Interviewer: The design is a nanobody against a bacterial DUF2958 domain-containing protein.

Target sequence: MKLLTAADRRALPALYAQESRGYDAVAYVKFFDPCGAATWYITEFDGDDILFGLCDLGFGEPELGYVNLSELQAVRGPLGLGVERDLYWTPRALRECAVSGVLR

Starting nanobody: DVQLVESGGGSVQAGGSLRLSCAASGRSDDIHEMAWFRQAPGKEREFVVAIFPQISFKSYADSVKGRFTISVDNAKDTVYLQMNSLKPEDTAVYYCAAVEYFQDRSGSPQYWGLGTQVTVSS

Predicted complex (target, then binder):
């Protein structure tokens, strides 16, 4: 599944562009696994394949890190379901993405 | 149902290494994410590491980062935990855990192995 729109590509700044902001960095795009609890809040993109953001695998240990767009687009679960883009997402700071206690 | 069987535990001197294995069988195609947890005597079970097997990102507890490495052999439905630079504080029963697809965000793994003992002596 194609996860980034043309609008997303225009909105996402380059890698390190929000480094000084820490958890005030804006997450412009949210991806999620409909078959589980994994969620990715994306703040930066190199224009090619490397995404940066808050990566939460669902074990209560969300972590800032890098993930490959190509890997996310290749994920397949039951019924052919893959990672999805949250169509109702509005950009917001990472500190607003974290549930209380998950940024430790 | 899914069955998880750990192996590779044992006793080593501080600074040593061990490699744990977790073999999944039964309905292993229903497994979505896998993790290792550990429980030392008198302590609560704690998170060690998790993977989403289809992507390269891995989540490690701070206490093991840089010393432990998780990997997966999808062909054998087996997950490995390479433990280097072991410390007495790593002494615990190590449990393999798995989350089935469509598990909600309550976060608790649905399947657990029986555990394998790791003992690190000073």
């Amino acid at each position: 599944m194609k996860l980034l729109t043309a609008a997303d590509r225009r909105a996402l700044p380059a890698l390190y562009a929000q480094e000084s902001r820490g958890y005030d960095a804006v997450a412009y795009v949210k991806f999620f696994d409909p078959c589980g609890a994994a969620t990715w809040y994306i703040t930066e993109f190199d224009g090619d394949d490397i995404l940066f953001g808050l990566c939460d695998l669902g074990f209560g240990e969300p972590e800032l890190g890098y993930v490959n767009l190509s890997e996310l687009q290749a994920v397949r679960g039951p019924l052919g379901l893959g990672v999805e883009r949250d169509l109702y997402w509005t950009p917001r700071a990472l500190r607003e993405c974290a549930v209380s206690g998950v940024l430790r | 149902d899914v069955q998880l069987v750990e192996s590779g535990g044992g006793s080593v001197q501080a600074g040593g290494s061990l490699r744990l294995s977790c073999a999944a069988s039964g309905r292993s195609d229903d497994i979505h994410e896998m993790a290792w947890f550990r429980q030392a005597p008198g302590k609560e079970r704690e998170f060690v590491v998790a993977i989403f097997p289809q992507i390269s990102f891995k989540s490690y507890a701070d206490s093991v980062k840089g010393r432990f490495t998780i990997s997966v052999d999808n062909a054998k439905d087996t997950v490995y935990l390479q433990m280097n630079s072991l410390k007495p504080e790593d002494t615990a029963v190590y449990y393999c855990a798995a989350v089935e697809y469509f598990q909600d965000r309550s976060g608790s793994p649905q399947y657990w192995g029986l555990g394998t003992q790791v003992t690190v002596s000073s």

How does it sit?

Designer: Counting sequentially along each chain, the nanobody's E33, A35, F37, F47, A50, V99 and P109 gather around the target's loop residue F59. In CDR2, F52 and F57 both touch target L57, while S56 hydrogen-bonds to target E71. In CDR3, Y101 and F102 lie against target C35 and P78. All structures and outcomes here are computed, and no experiment confirms them. Each step is compared with the parent, the best design so far.

Interviewer: What happens with F to A at position 102?

Designer: This phenylalanine rests on target C35, P78 and L81, with a backbone hydrogen bond to C35. The edit is predicted to diminish binding sharply, and no reliable pose emerges. Alanine could keep the backbone bond, so the missing ring is the likely cause.

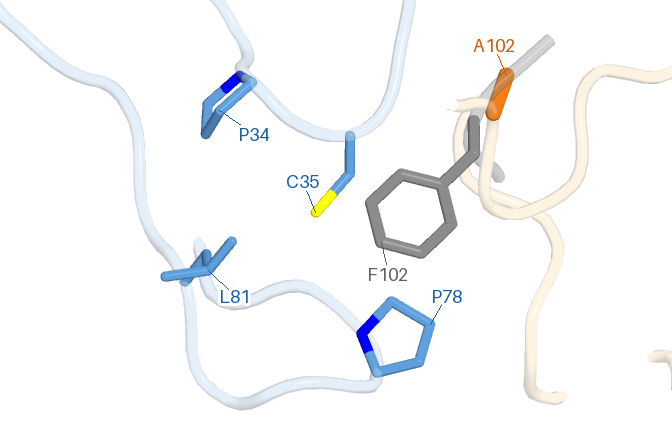
Close-up of F to A at position 102 near target C35, P78 and L81, with the old side chain gray, the new one orange and target residues blue. Dashes in these pictures mark polar contacts in a single prediction; the text goes by what most predictions agree on, which may be fewer bonds.

Interviewer: And V to L at position 99 with R to F at position 105?

Designer: V99 touches target F59, and R105 lies against target A37. The modelled interface is about as good as before, so the parent stays. Leucine keeps the F59 contact, F105 finds no lasting partner, and nanobody F47 adds target G60. Either both edits matter little or they offset each other.

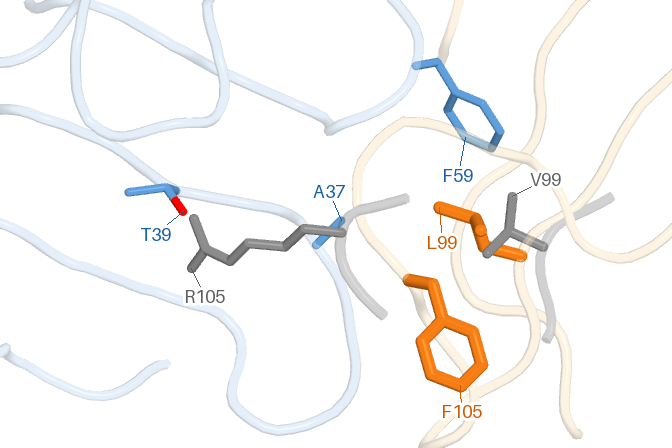
V to L at position 99 and R to F at position 105, with target A37, T39 and F59.

Interviewer: What about F to I at position 102?

Designer: That replaces the ring on target C35, P78 and L81 with a branched chain. It comes out behind in the prediction, with no dependable placement. Hydrophobicity alone seems insufficient here.

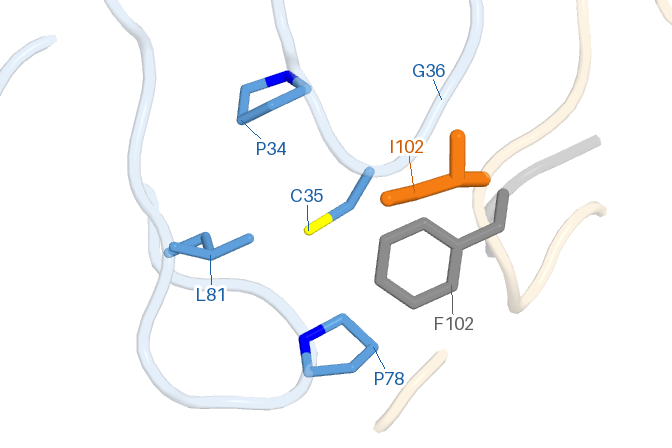
F to I at position 102, beside target C35, P78 and L81.

Interviewer: And F to Y at position 102?

Designer: This adds a hydroxyl to the same ring. It is disfavored by the calculation, and the pose is again uncertain. With alanine and isoleucine also behind, the patch appears to prefer a flat, wholly nonpolar side chain.

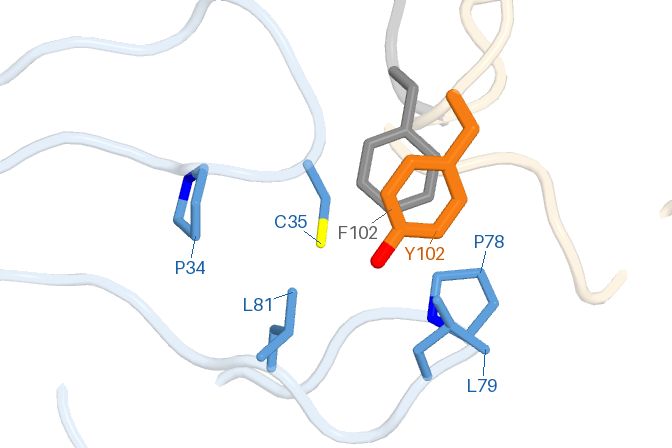
F to Y at position 102, near target C35, P78, L79 and L81.

Interviewer: How does S to F at position 59 fare?

Designer: The nanobody's serine hydrogen-bonds to the backbone of target E61. The edit is predicted to destabilize the complex severely, leaving no trustworthy pose. Phenylalanine cannot make that bond and may be too bulky for the space.

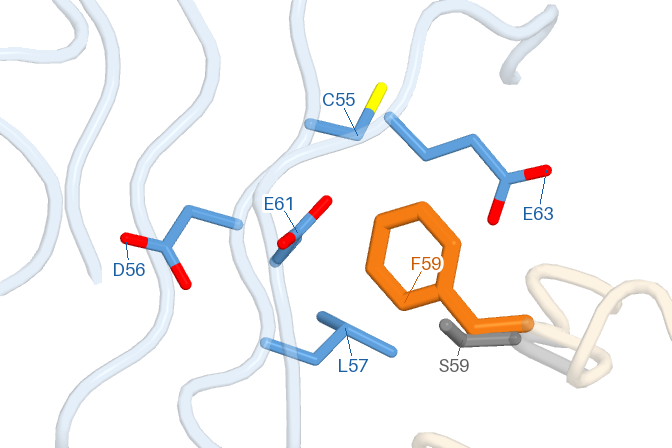
S to F at position 59, with target L57, E61 and E63.

Interviewer: What of S to G at position 59 with V to L at position 99?

Designer: The serine bonds to target E61, and the valine touches target F59. The modelled interface improves, and both edits enter the parent. G59 only grazes target L57, while L99 covers target G58 as well as F59. Nanobody F57 adds target G65, though nanobody D62 now sits near the like-charged target E63.

Neither edit is tested alone, so the credit is shared. Evidently the serine's bond is dispensable, which points to bulk as phenylalanine's problem.

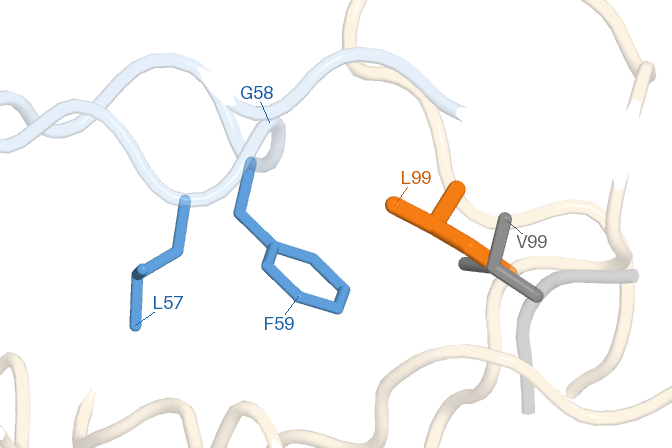
V to L at position 99, with target L57, G58 and F59.

Interviewer: What does E to T at position 33 do?

Designer: The glutamate lies against target L57 and F59. The edit is predicted to boost binding and is carried forward. Threonine keeps F59 and hydrogen-bonds to the backbone of target L57. Nanobody H32 gains target G36, while F47 loses target F59 and F52 loses target D33 and A38. A short, uncharged side chain that bonds to backbone probably suits this greasy spot better than a carboxylate.

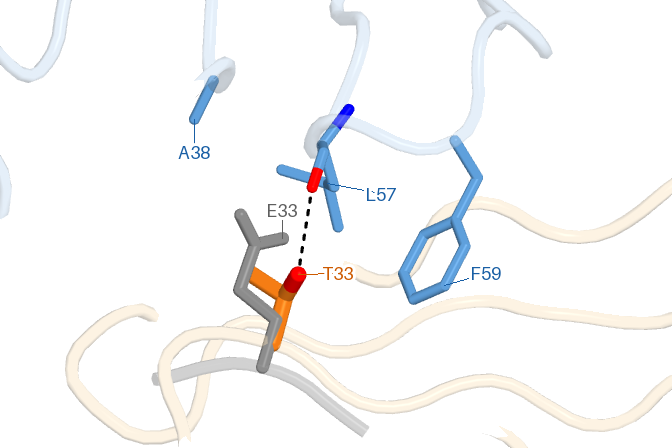
E to T at position 33, near target A38, L57 and F59.

Interviewer: And F to L at position 57?

Designer: The nanobody's ring spans target C55, L57, E63, G65 and V67. The design comes out far behind in the prediction. Leucine touches target W40, L57 and V67 but gives up the rest. Nanobody I55 also loses target W40, and S56 loses its backbone bond to target E71. The broad ring probably both covers the target's strands and positions the neighboring CDR2 residues.

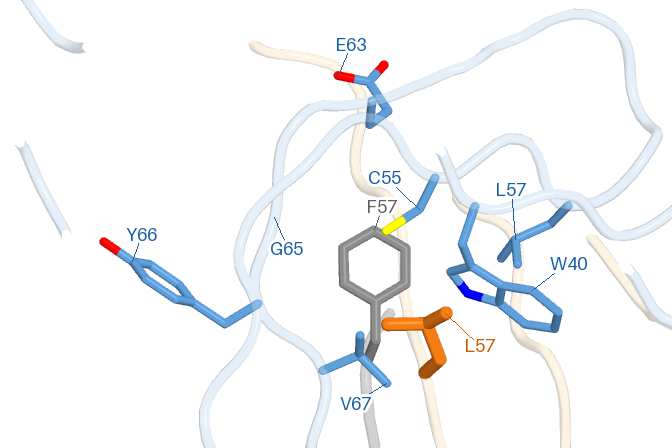
F to L at position 57, with target W40, C55, L57, E63, G65 and V67.

Interviewer: How about F to S at position 52 with Y to P at position 101?

Designer: F52 sits on target W40, L57 and V75, and Y101 on target C35, G77 and P78. The pair is strongly disfavored by the calculation and yields no credible pose. Stripping aromatic rings from separate patches is a plausible cause, but the effects cannot be told apart.

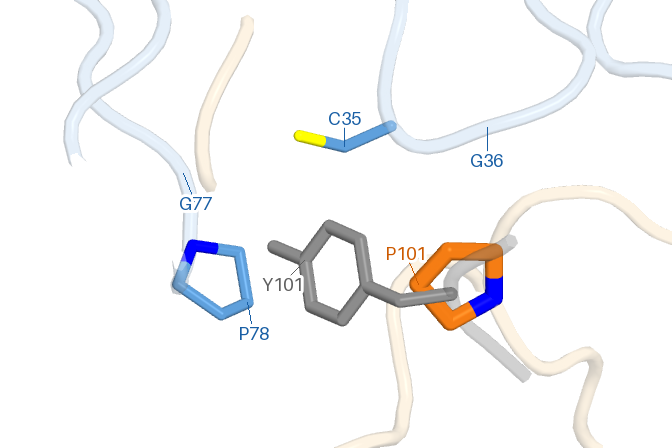
Y to P at position 101, beside target C35, G77 and P78.

Interviewer: What comes of S to G at position 106?

Designer: This serine has no persistent contact with the target. Predicted binding is essentially unchanged, and the edit is not kept. Glycine finds no partner either, so the side chain seems to contribute little.

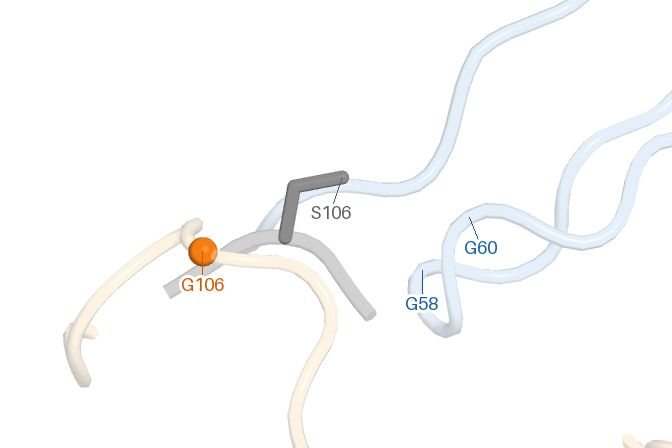
S to G at position 106, with target G58 and G60.

Interviewer: And H to S at position 32?

Designer: The histidine hydrogen-bonds to target D33 and rests against D33 and G36. The design comes out level in the prediction, so the parent stands. Serine makes no stable contact, while nanobody F52 regains target A38. The histidine's bond may be worth little, perhaps because water can replace it.

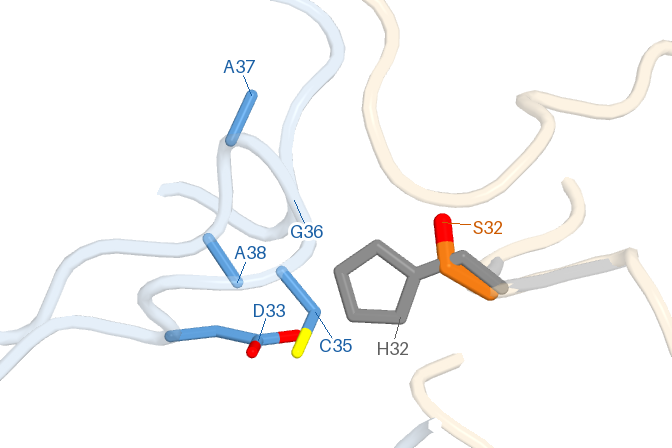
H to S at position 32, near target D33, G36 and A38.

Interviewer: What about E to P at position 100?

Designer: This CDR3 glutamate has no regular partner on the target. The edit is predicted to stabilize the complex and joins the parent. Proline has no partner either, and nanobody F57 loses target E63, so contacts do not explain the gain. Proline may stiffen the loop carrying Y101 and F102, or shedding a negative charge may help near an acidic surface.

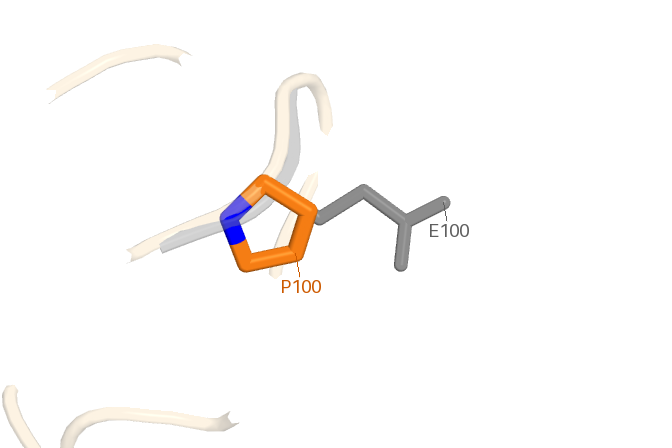
E to P at position 100, with no target residue close enough to be drawn.

Interviewer: How do F to W at position 52 and G to Y at position 107 fare?

Designer: F52 lies on target W40, L57 and V75, while G107 just brushes target G58 and F59. The modelled interface deteriorates greatly. Tryptophan keeps the old contacts and adds target D33, A38 and V83, while Y107 holds on to nothing. Touching more residues need not mean fitting better, and either larger side chain could be straining the fit.

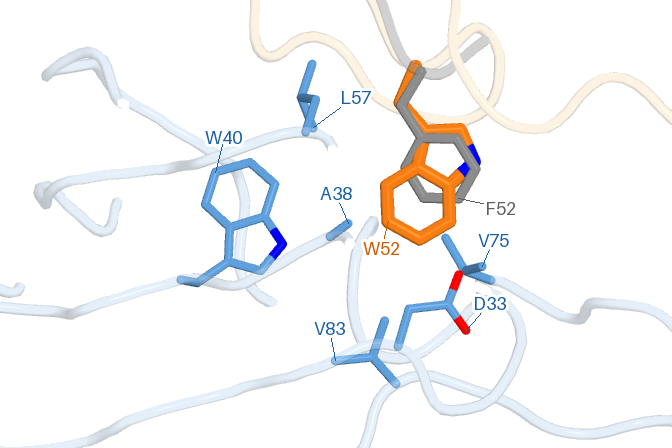
F to W at position 52, among target D33, A38, W40, L57, V75 and V83.

Interviewer: And F to L at position 57 with Y to R at position 101?

Designer: Nanobody F57 now covers target C55, L57, G65 and V67, and Y101 rests on target C35, G77 and P78. The pair is predicted to diminish binding greatly, and no convincing pose results. The leucine alone was very costly in an earlier parent, so arginine's share is unknown.

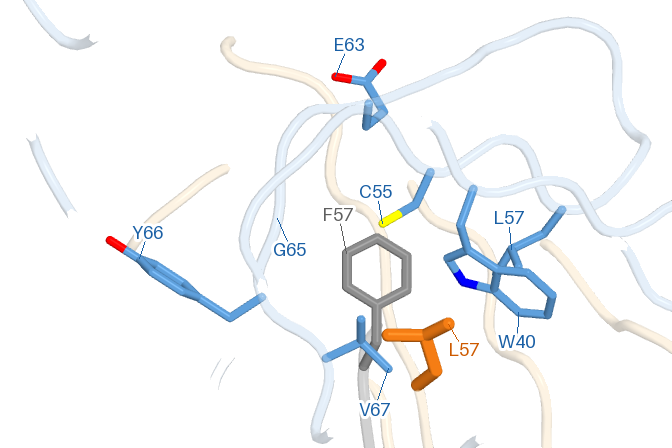
F to L at position 57, near target C55, L57, G65 and V67.

Interviewer: What happens with A to L at position 35 and F to I at position 102?

Designer: The alanine touches target F59, and F102 lies on target C35 and P78, with its backbone bond to C35. This step falls far behind in the prediction, without a reliable pose. Isoleucine was already unfavorable alone, and leucine may add crowding around target F59.

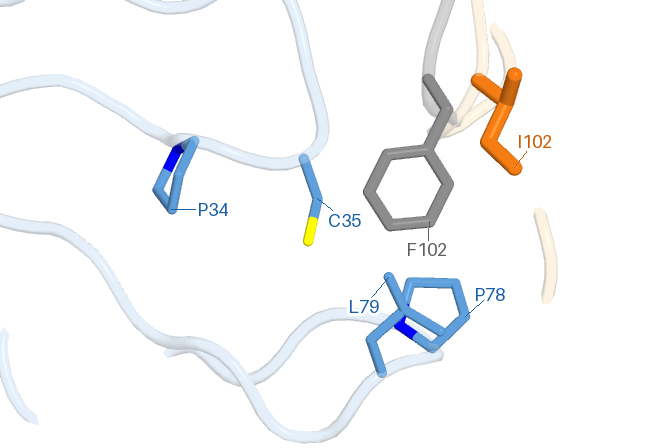
F to I at position 102, with target P34, C35, P78 and L79.

Interviewer: What of F to L at position 57 with Y to W at position 101?

Designer: These replace the ring on target C55, L57, G65 and V67 and the ring on target C35, G77 and P78. The combination is heavily disfavored by the calculation. Leucine reaches only target W40 and L57, while tryptophan keeps tyrosine's contacts and adds target D33.

Nanobody F102 gains target L79 and R105 bonds to target T39, but I55 loses target L72 and S56 its bond to target N68. A loosened CDR2 could explain the result, leaving tryptophan's own effect open.

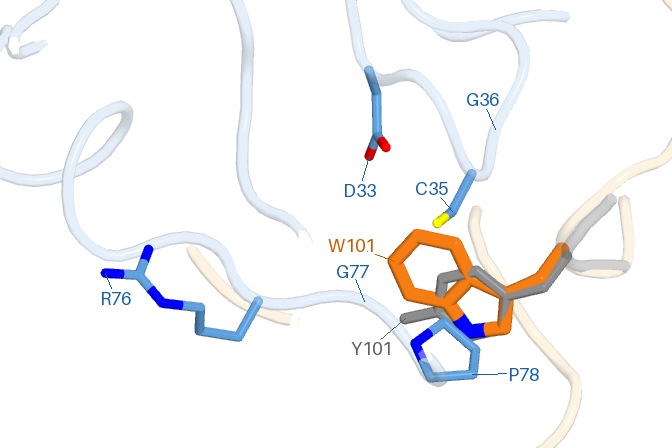
Y to W at position 101, beside target D33, C35, G77 and P78.

Interviewer: And A to I at position 35 with G to R at position 107?

Designer: A35 touches target F59, and G107 skims target G58 and F59. The pair is predicted to destabilize the complex markedly. Both new residues contact F59, and arginine forms a salt bridge with target D56. Nanobody F47 regains target F59, but F37 loses it, A50 loses target L57, and H32 no longer rests on target D33. Added bulk may disturb the pocket around target F59, though neither edit is isolated.

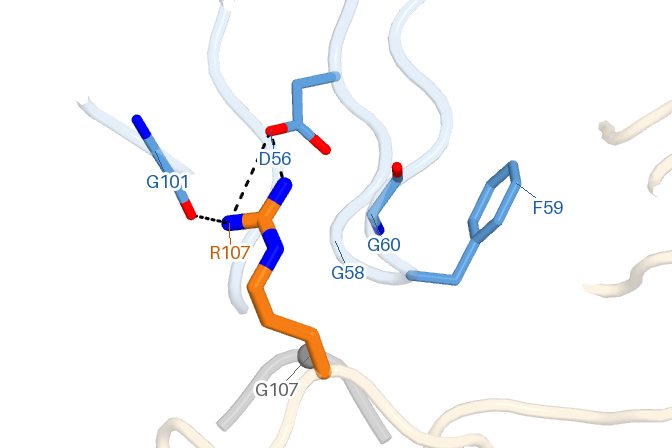
G to R at position 107, with target D56, G58 and F59.

Interviewer: Which design is best overall?

Designer: The one with E to T at position 33, S to G at position 59, V to L at position 99 and E to P at position 100. It comes out far ahead of the start in the prediction, with a confidently modelled interface.

Final nanobody: DVQLVESGGGSVQAGGSLRLSCAASGRSDDIHTMAWFRQAPGKEREFVVAIFPQISFKGYADSVKGRFTISVDNAKDTVYLQMNSLKPEDTAVYYCAALPYFQDRSGSPQYWGLGTQVTVSS

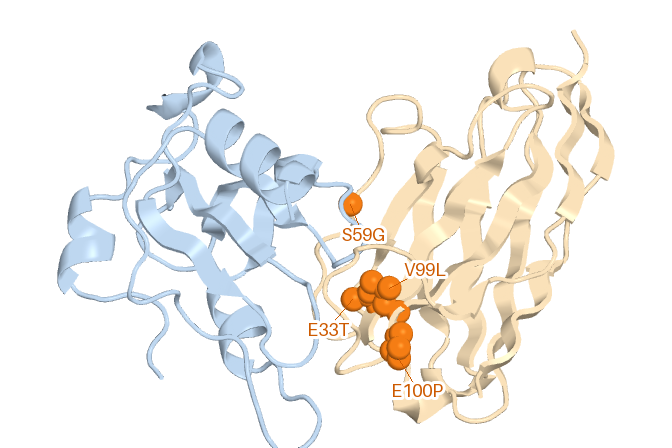
The whole final complex, with the target pale blue, the nanobody pale orange and side chains that differ from the start as orange spheres.

Interviewer: So what does this target want from a binder?

Designer: The predictions favor a snug, mostly nonpolar pocket for target F59, lined by nanobody T33, A35, F37, A50, L99 and P109, with the threonine bonding to the backbone of target L57. They favor phenylalanine at position 57 over the target's strands and at position 102 against target C35 and P78. F52 and Y101 look worth keeping, although they change only alongside other edits.

Proline is favored at position 100, as is glycine at 59 when paired with leucine at 99, while positions 32 and 106 tolerate smaller residues. The predictions argue against replacing F57 or F102, against bulk at position 59 and, less certainly, against enlarging positions 35, 52 or 107, even when that brings new contacts or a salt bridge.